The surface in question, on a bacterial (2Fe-2S) ferredoxin domain-containing protein, is formed by two helical stretches and the loops beside them, and mixes leucines and alanines with charged residues. The binder is a 116-residue nanobody. Every structure and binding outcome here comes from computation, not experiment.

Target: MAPPLKAIGAEWQGAVLVCGKCTKKVGGGFGKKARTPLAKLLRKLLGLKKGRKAPLGIVETRCLGLCPKNAVAMIDARRPDQWLVVPKGADVAELAARIARVP

Starting nanobody: EVQLVESGGGLVQAGGSLGLSCSASGLISRIVYAGWYRQAPGKQREFVARILKNGDTKYADTVKGRFTISRDNAKNTVYLQMNSLKPEDTAVYYCSSDIFGLGEYWGQGTLVTVSS

Modelled complex:
């Protein structure tokens, strides 16, 4: 007999999935020295703590199946049919502002 | 149940300064984007400035060097300091905030009139 599922409350209003393989291939890729991973920089810019009490989850995933050159694939799970390709060195503050405004 | 209230608008002569504030109630600690927008009569609303929760700022080219956005999270308030005002800055100024995908919240607007 399998144990029953337990639901645990969380405050995530959405999730952003960032390709970990892409991140490694670009050597982090972002920030002043192009060495900061996209997920880390987004979390810093949006003031997000890790854990279920954050208002938005940012998750670094295994390969998403899109392998762009010199860029990182990401998905805003609130709009999962529109993947984003974020070039190495892009203005992550503007991406963060875009993510903050998605309904 | 977030409410945004702008204040500080008024009449000012060209070259002068004016400080706007936007007081927020409700879930202010979850606001990760705050911005100021303006709309002149007969024109489209345009972006003025925004500030992210970590303090990162961006300005429209037309206001760079003259306007400064800031936020005070302890007071639940976002500010727009406007210096070297021009008649072209005349508009209703709106405060806007976003709570992570829950939607946009807007204030009622405060009128800024810059006379020549």
């Amino acid at each position: 007999m399998a144990p029953p599922l337990k639901a645990i409350g969380a405050e995530w209003q959405g999730a952003v999935l960032v390709c970990g393989k892409c991140t490694k291939k670009v050597g982090g890729g972002f920030g002043k020295k192009a060495r900061t991973p996209l997920a880390k920089l987004l979390r810093k810019l949006l003031g997000l703590k890790k854990g279920r009490k954050a208002p938005l989850g940012i998750v670094e995933t295994r390969c998403l199946g899109l392998c762009p050159k010199n860029a990182v694939a990401m998905i805003d799970a609130r709009r999962p049919d529109q993947w984003l390709v974020v070039p190495k060195g892009a203005d992550v503050a503007e991406l963060a502002a875009r993510i903050a405004r998605v309904p | 149940e977030v409410q945004l209230v702008e204040s500080g608008g008024g009449l000012v002569q060209a070259g002068g300064s004016l400080g706007l504030s936007c007081s927020a109630s409700g879930l202010i600690s979850r606001i990760v984007y705050a911005g100021w927008y303006r709309q002149a009569p007969g024109k489209q609303r345009e972006f003025v400035a925004r500030i992210l929760k970590n303090g990162d700022t961006k300005y429209a080219d037309t206001v760079k060097g003259r306007f400064t956005i800031s936020r005070d999270n302890a007071k639940n308030t976002v500010y727009l300091q406007m210096n070297s005002l021009k008649p072209e800055d005349t508009a209703v100024y709106y405060c806007s905030s976003d709570i992570f995908g829950l939607g946009e919240y807007w204030g009622q607007g405060t009128l800024v009139t810059v006379s020549s």

Numbering runs sequentially along each chain, without an antibody scheme. Mutations are always in the binder, and each variant is compared with the template, meaning the best design so far. The starting nanobody has no reliable pose, so its contacts are unknown.

N54F puts an aromatic ring in place of a small amide in CDR2. The mutation is predicted to leave binding about as it is. The pose stays uncertain, and the template is unchanged.

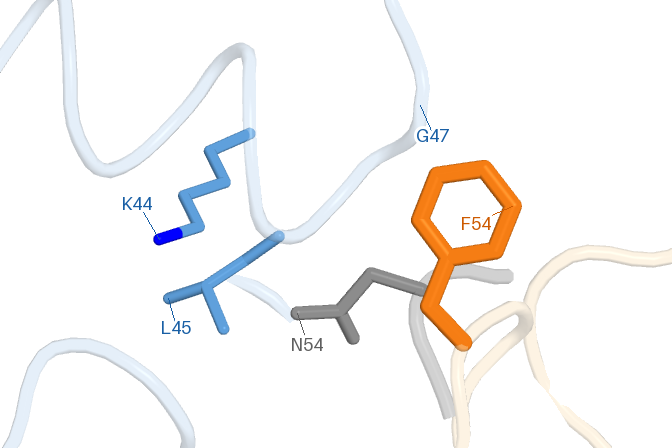
N54F near target K44, L45 and G47, with the old side chain gray, the new one orange and target residues blue. Each close-up shows one of several predicted models, with close polar atoms joined by dashes; the text goes by what most predictions agree on, which may be fewer bonds.

L52G removes a CDR2 side chain. In that event, affinity will probably decrease. Glycine can loosen a loop, but no contacts are available to support that explanation.

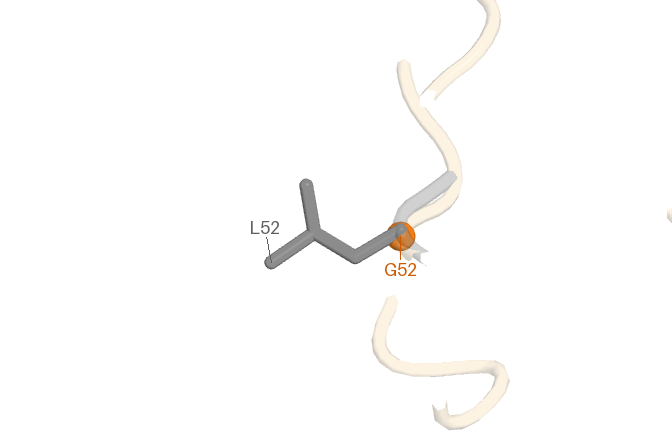
L52G, with the old binder laid onto the new pose and no target residue close enough to draw.

N54W brings the largest ring to CDR2. With it, predicted affinity falls. The placement is again too uncertain to say why.

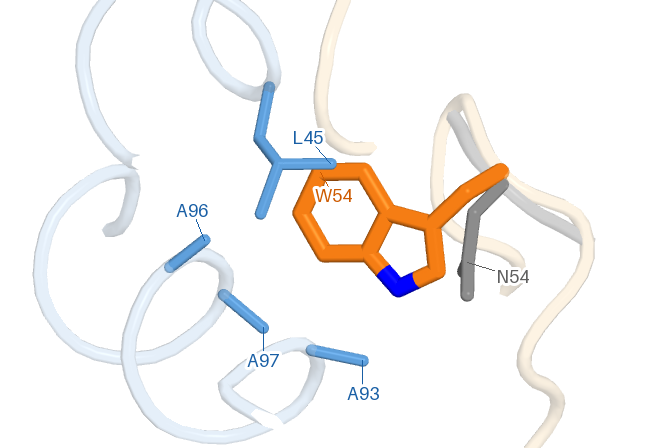
N54W near target L45, A93, A96 and A97, with the old binder laid onto the new pose.

G101Y replaces a flexible CDR3 residue with a bulky one. Set against the template, this variant is a weaker binder in the model. It may restrict the loop, though no dependable pose shows this.

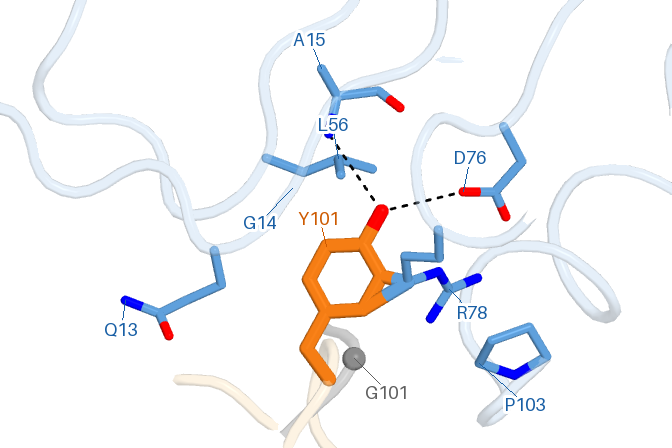
G101Y near target Q13, L56, D76 and R78.

Y33H gives CDR1 a smaller, more polar ring. This weakens predicted binding, and the binder still has no settled position.

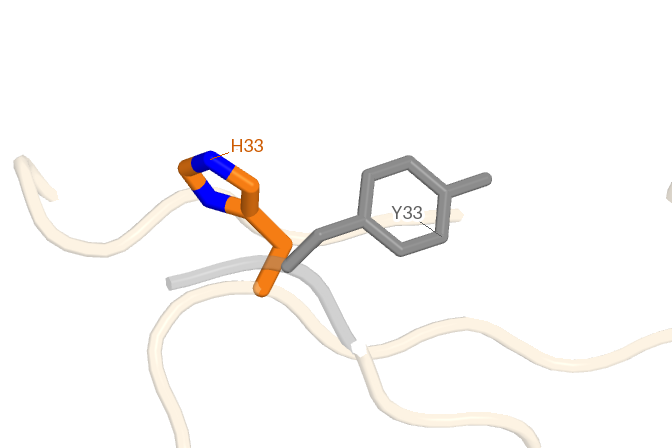
Y33H, with the old binder laid onto the new pose and no target residue close enough to draw.

K58R swaps one positive residue for another in CDR2, where the lysine has no assignable partners. Affinity is expected to increase. A credible pose appears, with R58 forming salt bridges to target D91 and E94 and lying against E94. Arginine's broad guanidinium group probably spans these acids better than lysine's amine can. K58R becomes the template.

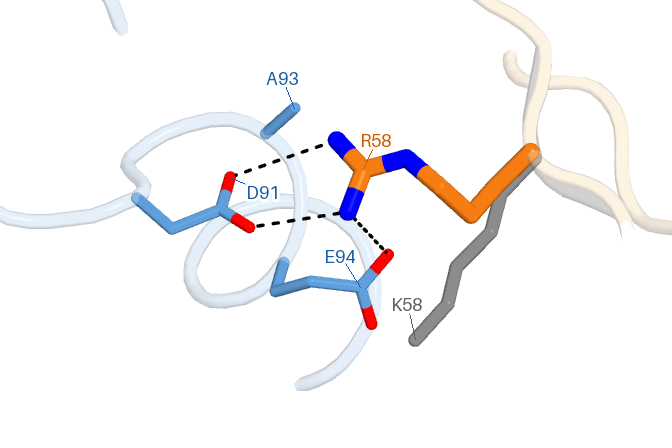
K58R near target D91, A93 and E94.

L52Y changes a leucine that, in this template, rests against target L45 and A97. Modelled affinity falls sharply. The pose becomes unreliable, perhaps because a rigid, polar-tipped ring fits poorly between those nonpolar residues.

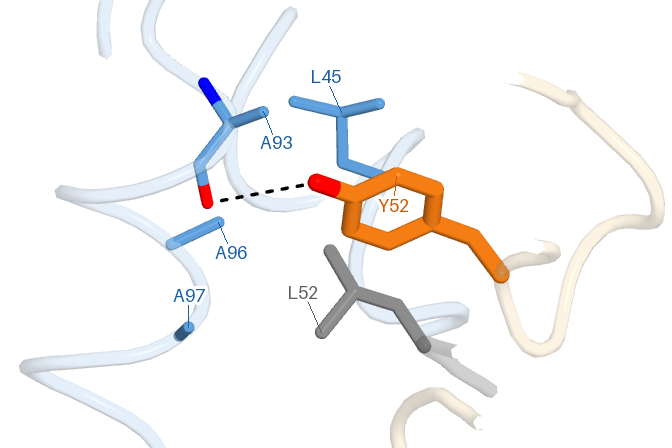
L52Y near target L45, A93, A96 and A97.

F100Y adds a hydroxyl to the CDR3 ring that sits among target L46, P55, L56 and A100. The variant is a weaker predicted binder than the template. Its placement is uncertain, and burying a hydroxyl in that greasy patch may be the cost.

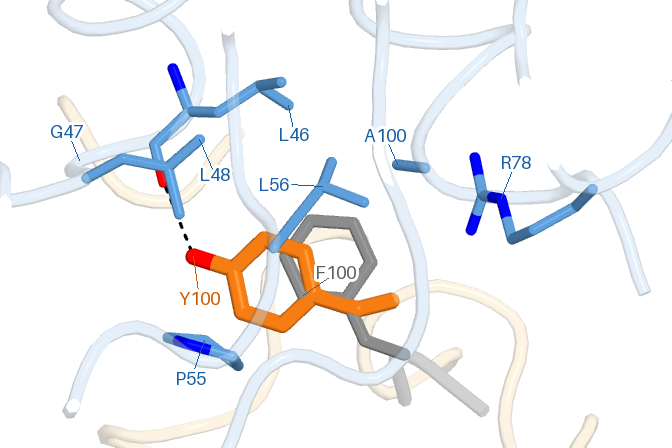
F100Y near target L46, P55, L56, R78 and A100.

L52R puts a charge on the residue touching target L45 and A97. This greatly weakens computed binding. No trustworthy pose remains, plausibly because a long, charged side chain suits neither the space nor its nonpolar lining.

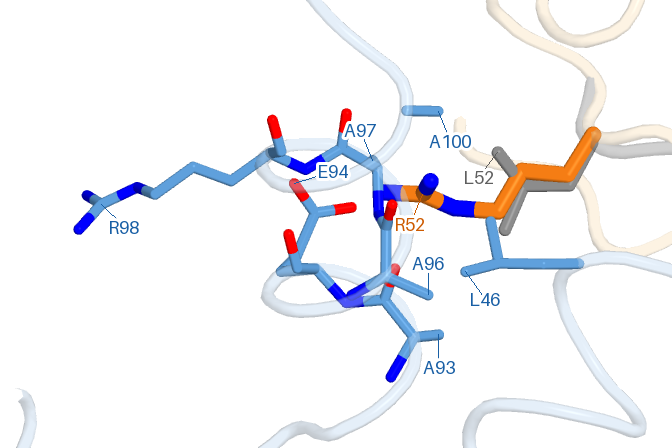
L52R near target A93, E94, A96 and A97, with the variant laid onto the earlier design's pose.

F100H places an imidazole where the phenyl ring meets target L46, P55, L56 and A100. Affinity will probably decrease by a large margin. The model no longer places the binder reliably. Taken with F100Y, this suggests that being aromatic is not enough and the ring should be nonpolar.

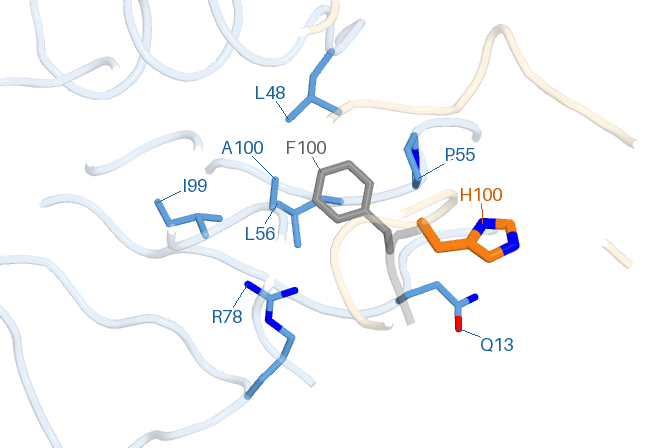
F100H near target P55, L56, I99 and A100.

N54T alters an asparagine that, in the template, leans on target K44 and L45. Predicted affinity drops steeply, and the pose is lost. Threonine branches right beside the backbone, which might crowd the target or strain the CDR2 turn.

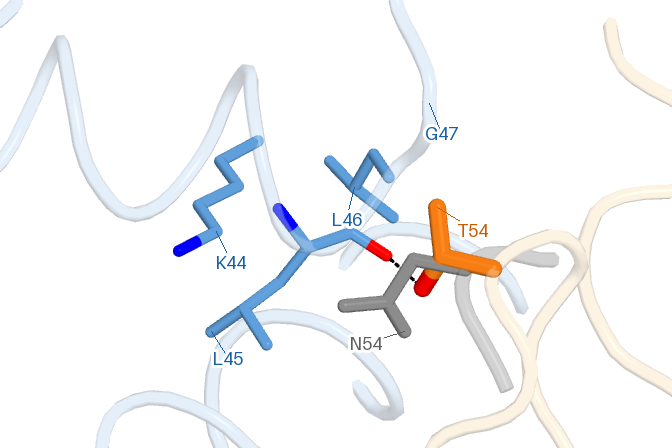
N54T near target K44, L45, L46 and G47.

L52F offers target L45 and A97 a purely hydrophobic ring instead of leucine. Against the template, it is a far weaker binder in the model, with no dependable pose. Since glycine, tyrosine and arginine also fare worse, leucine's size and shape probably matter as well as its hydrophobicity.

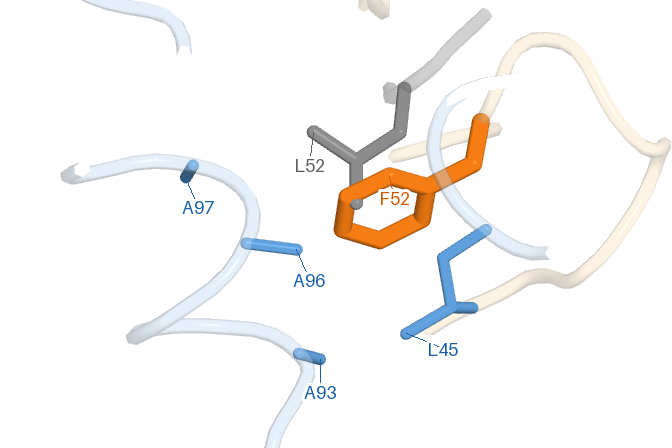
L52F near target L45, A93, A96 and A97.

N54S shortens the side chain next to target K44 and L45. The mutation strengthens predicted binding. S54 gives up K44 but keeps touching L45, and hydrogen-bonds to the L45 backbone, including through its own main chain. A small, unbranched residue likely lets the loop approach closely, which would fit the results for threonine and tryptophan, though phenylalanine's neutral result in the unplaced starting design is unexplained. The template is now K58R/N54S.

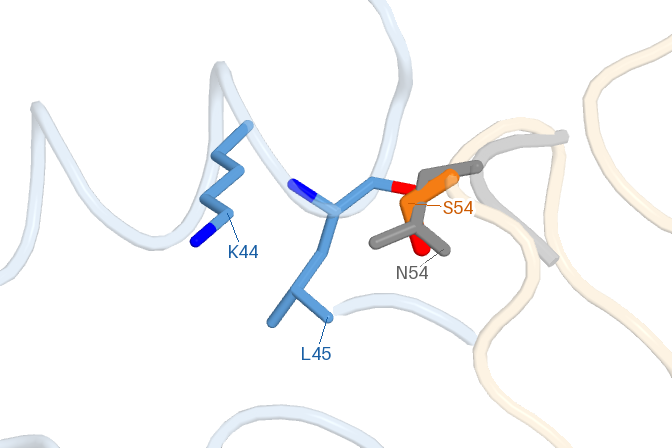
N54S near target K44 and L45.

Y33N removes the CDR1 ring lying against target A97 and R101. In that event, affinity is expected to decrease greatly. The pose becomes uncertain. Asparagine, like histidine earlier, may be too small and polar to cover the alanine and the arginine's long stem.

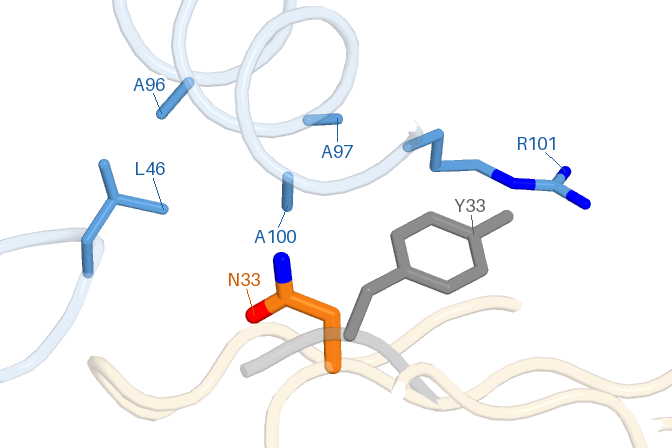
Y33N near target A97, A100 and R101, with the variant laid onto the earlier design's pose.

F100S takes away the ring that contacts target L46, P55, L56 and A100. With it, computed affinity falls. The pose holds: S100 touches L56 and hydrogen-bonds to target R78, while binder R30 bonds to the backbone of target E11 and binder V32 meets target L46. These gains apparently cannot repay the lost hydrophobic burial.

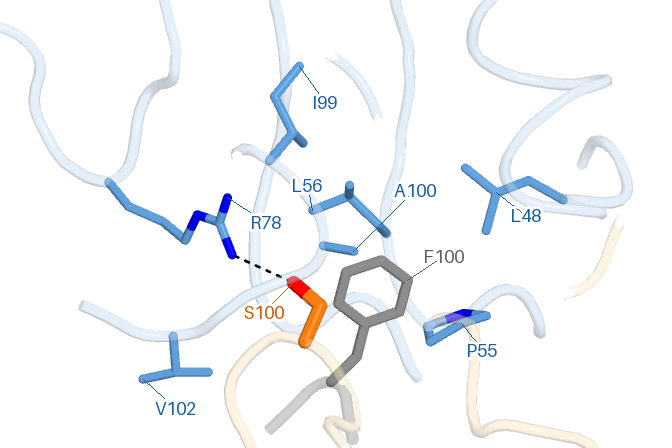
F100S near target P55, L56, R78 and A100.

D98N neutralizes a CDR3 aspartate that presses against target R101 and forms a salt bridge with it. Set against the template, the variant is a far stronger predicted binder. N98 still touches R101, without the salt bridge, while binder V32 gains target L46 and binder F100 gains target I99. The contacts do not fully explain so large a gain. Possibly the charge is costly to bury, and the amide lets the loops settle closer. D98N is kept.

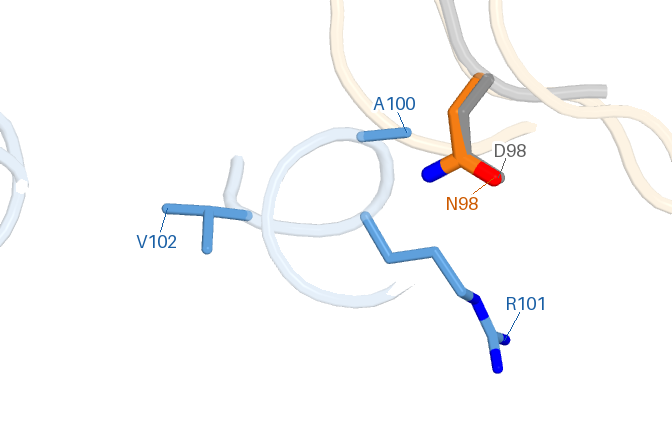
D98N near target A100, R101 and V102.

The best design overall is K58R/N54S/D98N, which has a confidently modelled interface and is predicted to bind far better than the starting nanobody.

Final nanobody: EVQLVESGGGLVQAGGSLGLSCSASGLISRIVYAGWYRQAPGKQREFVARILKSGDTRYADTVKGRFTISRDNAKNTVYLQMNSLKPEDTAVYYCSSNIFGLGEYWGQGTLVTVSS

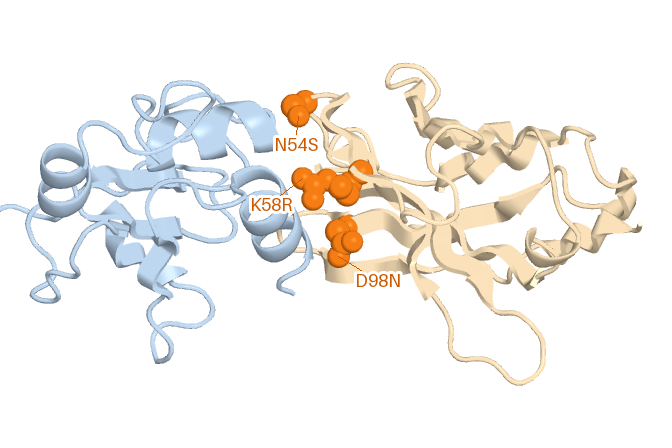
The whole final complex, with the target pale blue, the binder pale orange and side chains that differ from the start as orange spheres.

For this target, the predictions favor a closely fitted hydrophobic center with polar contacts around it. Keep phenylalanine at binder position 100, where it reaches target Q13, L46, P55, L56, I99 and A100. Keep leucine at 52 against target A97, and tyrosine at 33 across target A97 and R101. Binder V32 adds cover over target L46 and A100, although it is never varied.

At the edges, the models prefer arginine at binder position 58 for target D91 and E94, and serine at 54 for the backbone of target L45. Beside target R101 they prefer neutral asparagine at 98, while binder E104 supplies a salt bridge and framework Y37 a hydrogen bond. Those residues are also untested, as are binder R50, which pairs with target E94, and binder D56, which touches target L45.

The predictions argue against rings, arginine or glycine at 52, polar replacements at 100, smaller polar residues at 33, and threonine at 54. Tryptophan at 54 and tyrosine at 101 also look unfavorable, though only in a design without a reliable pose. Finally, a salt bridge is not automatically worth keeping, since the model does much better here without the one at binder position 98.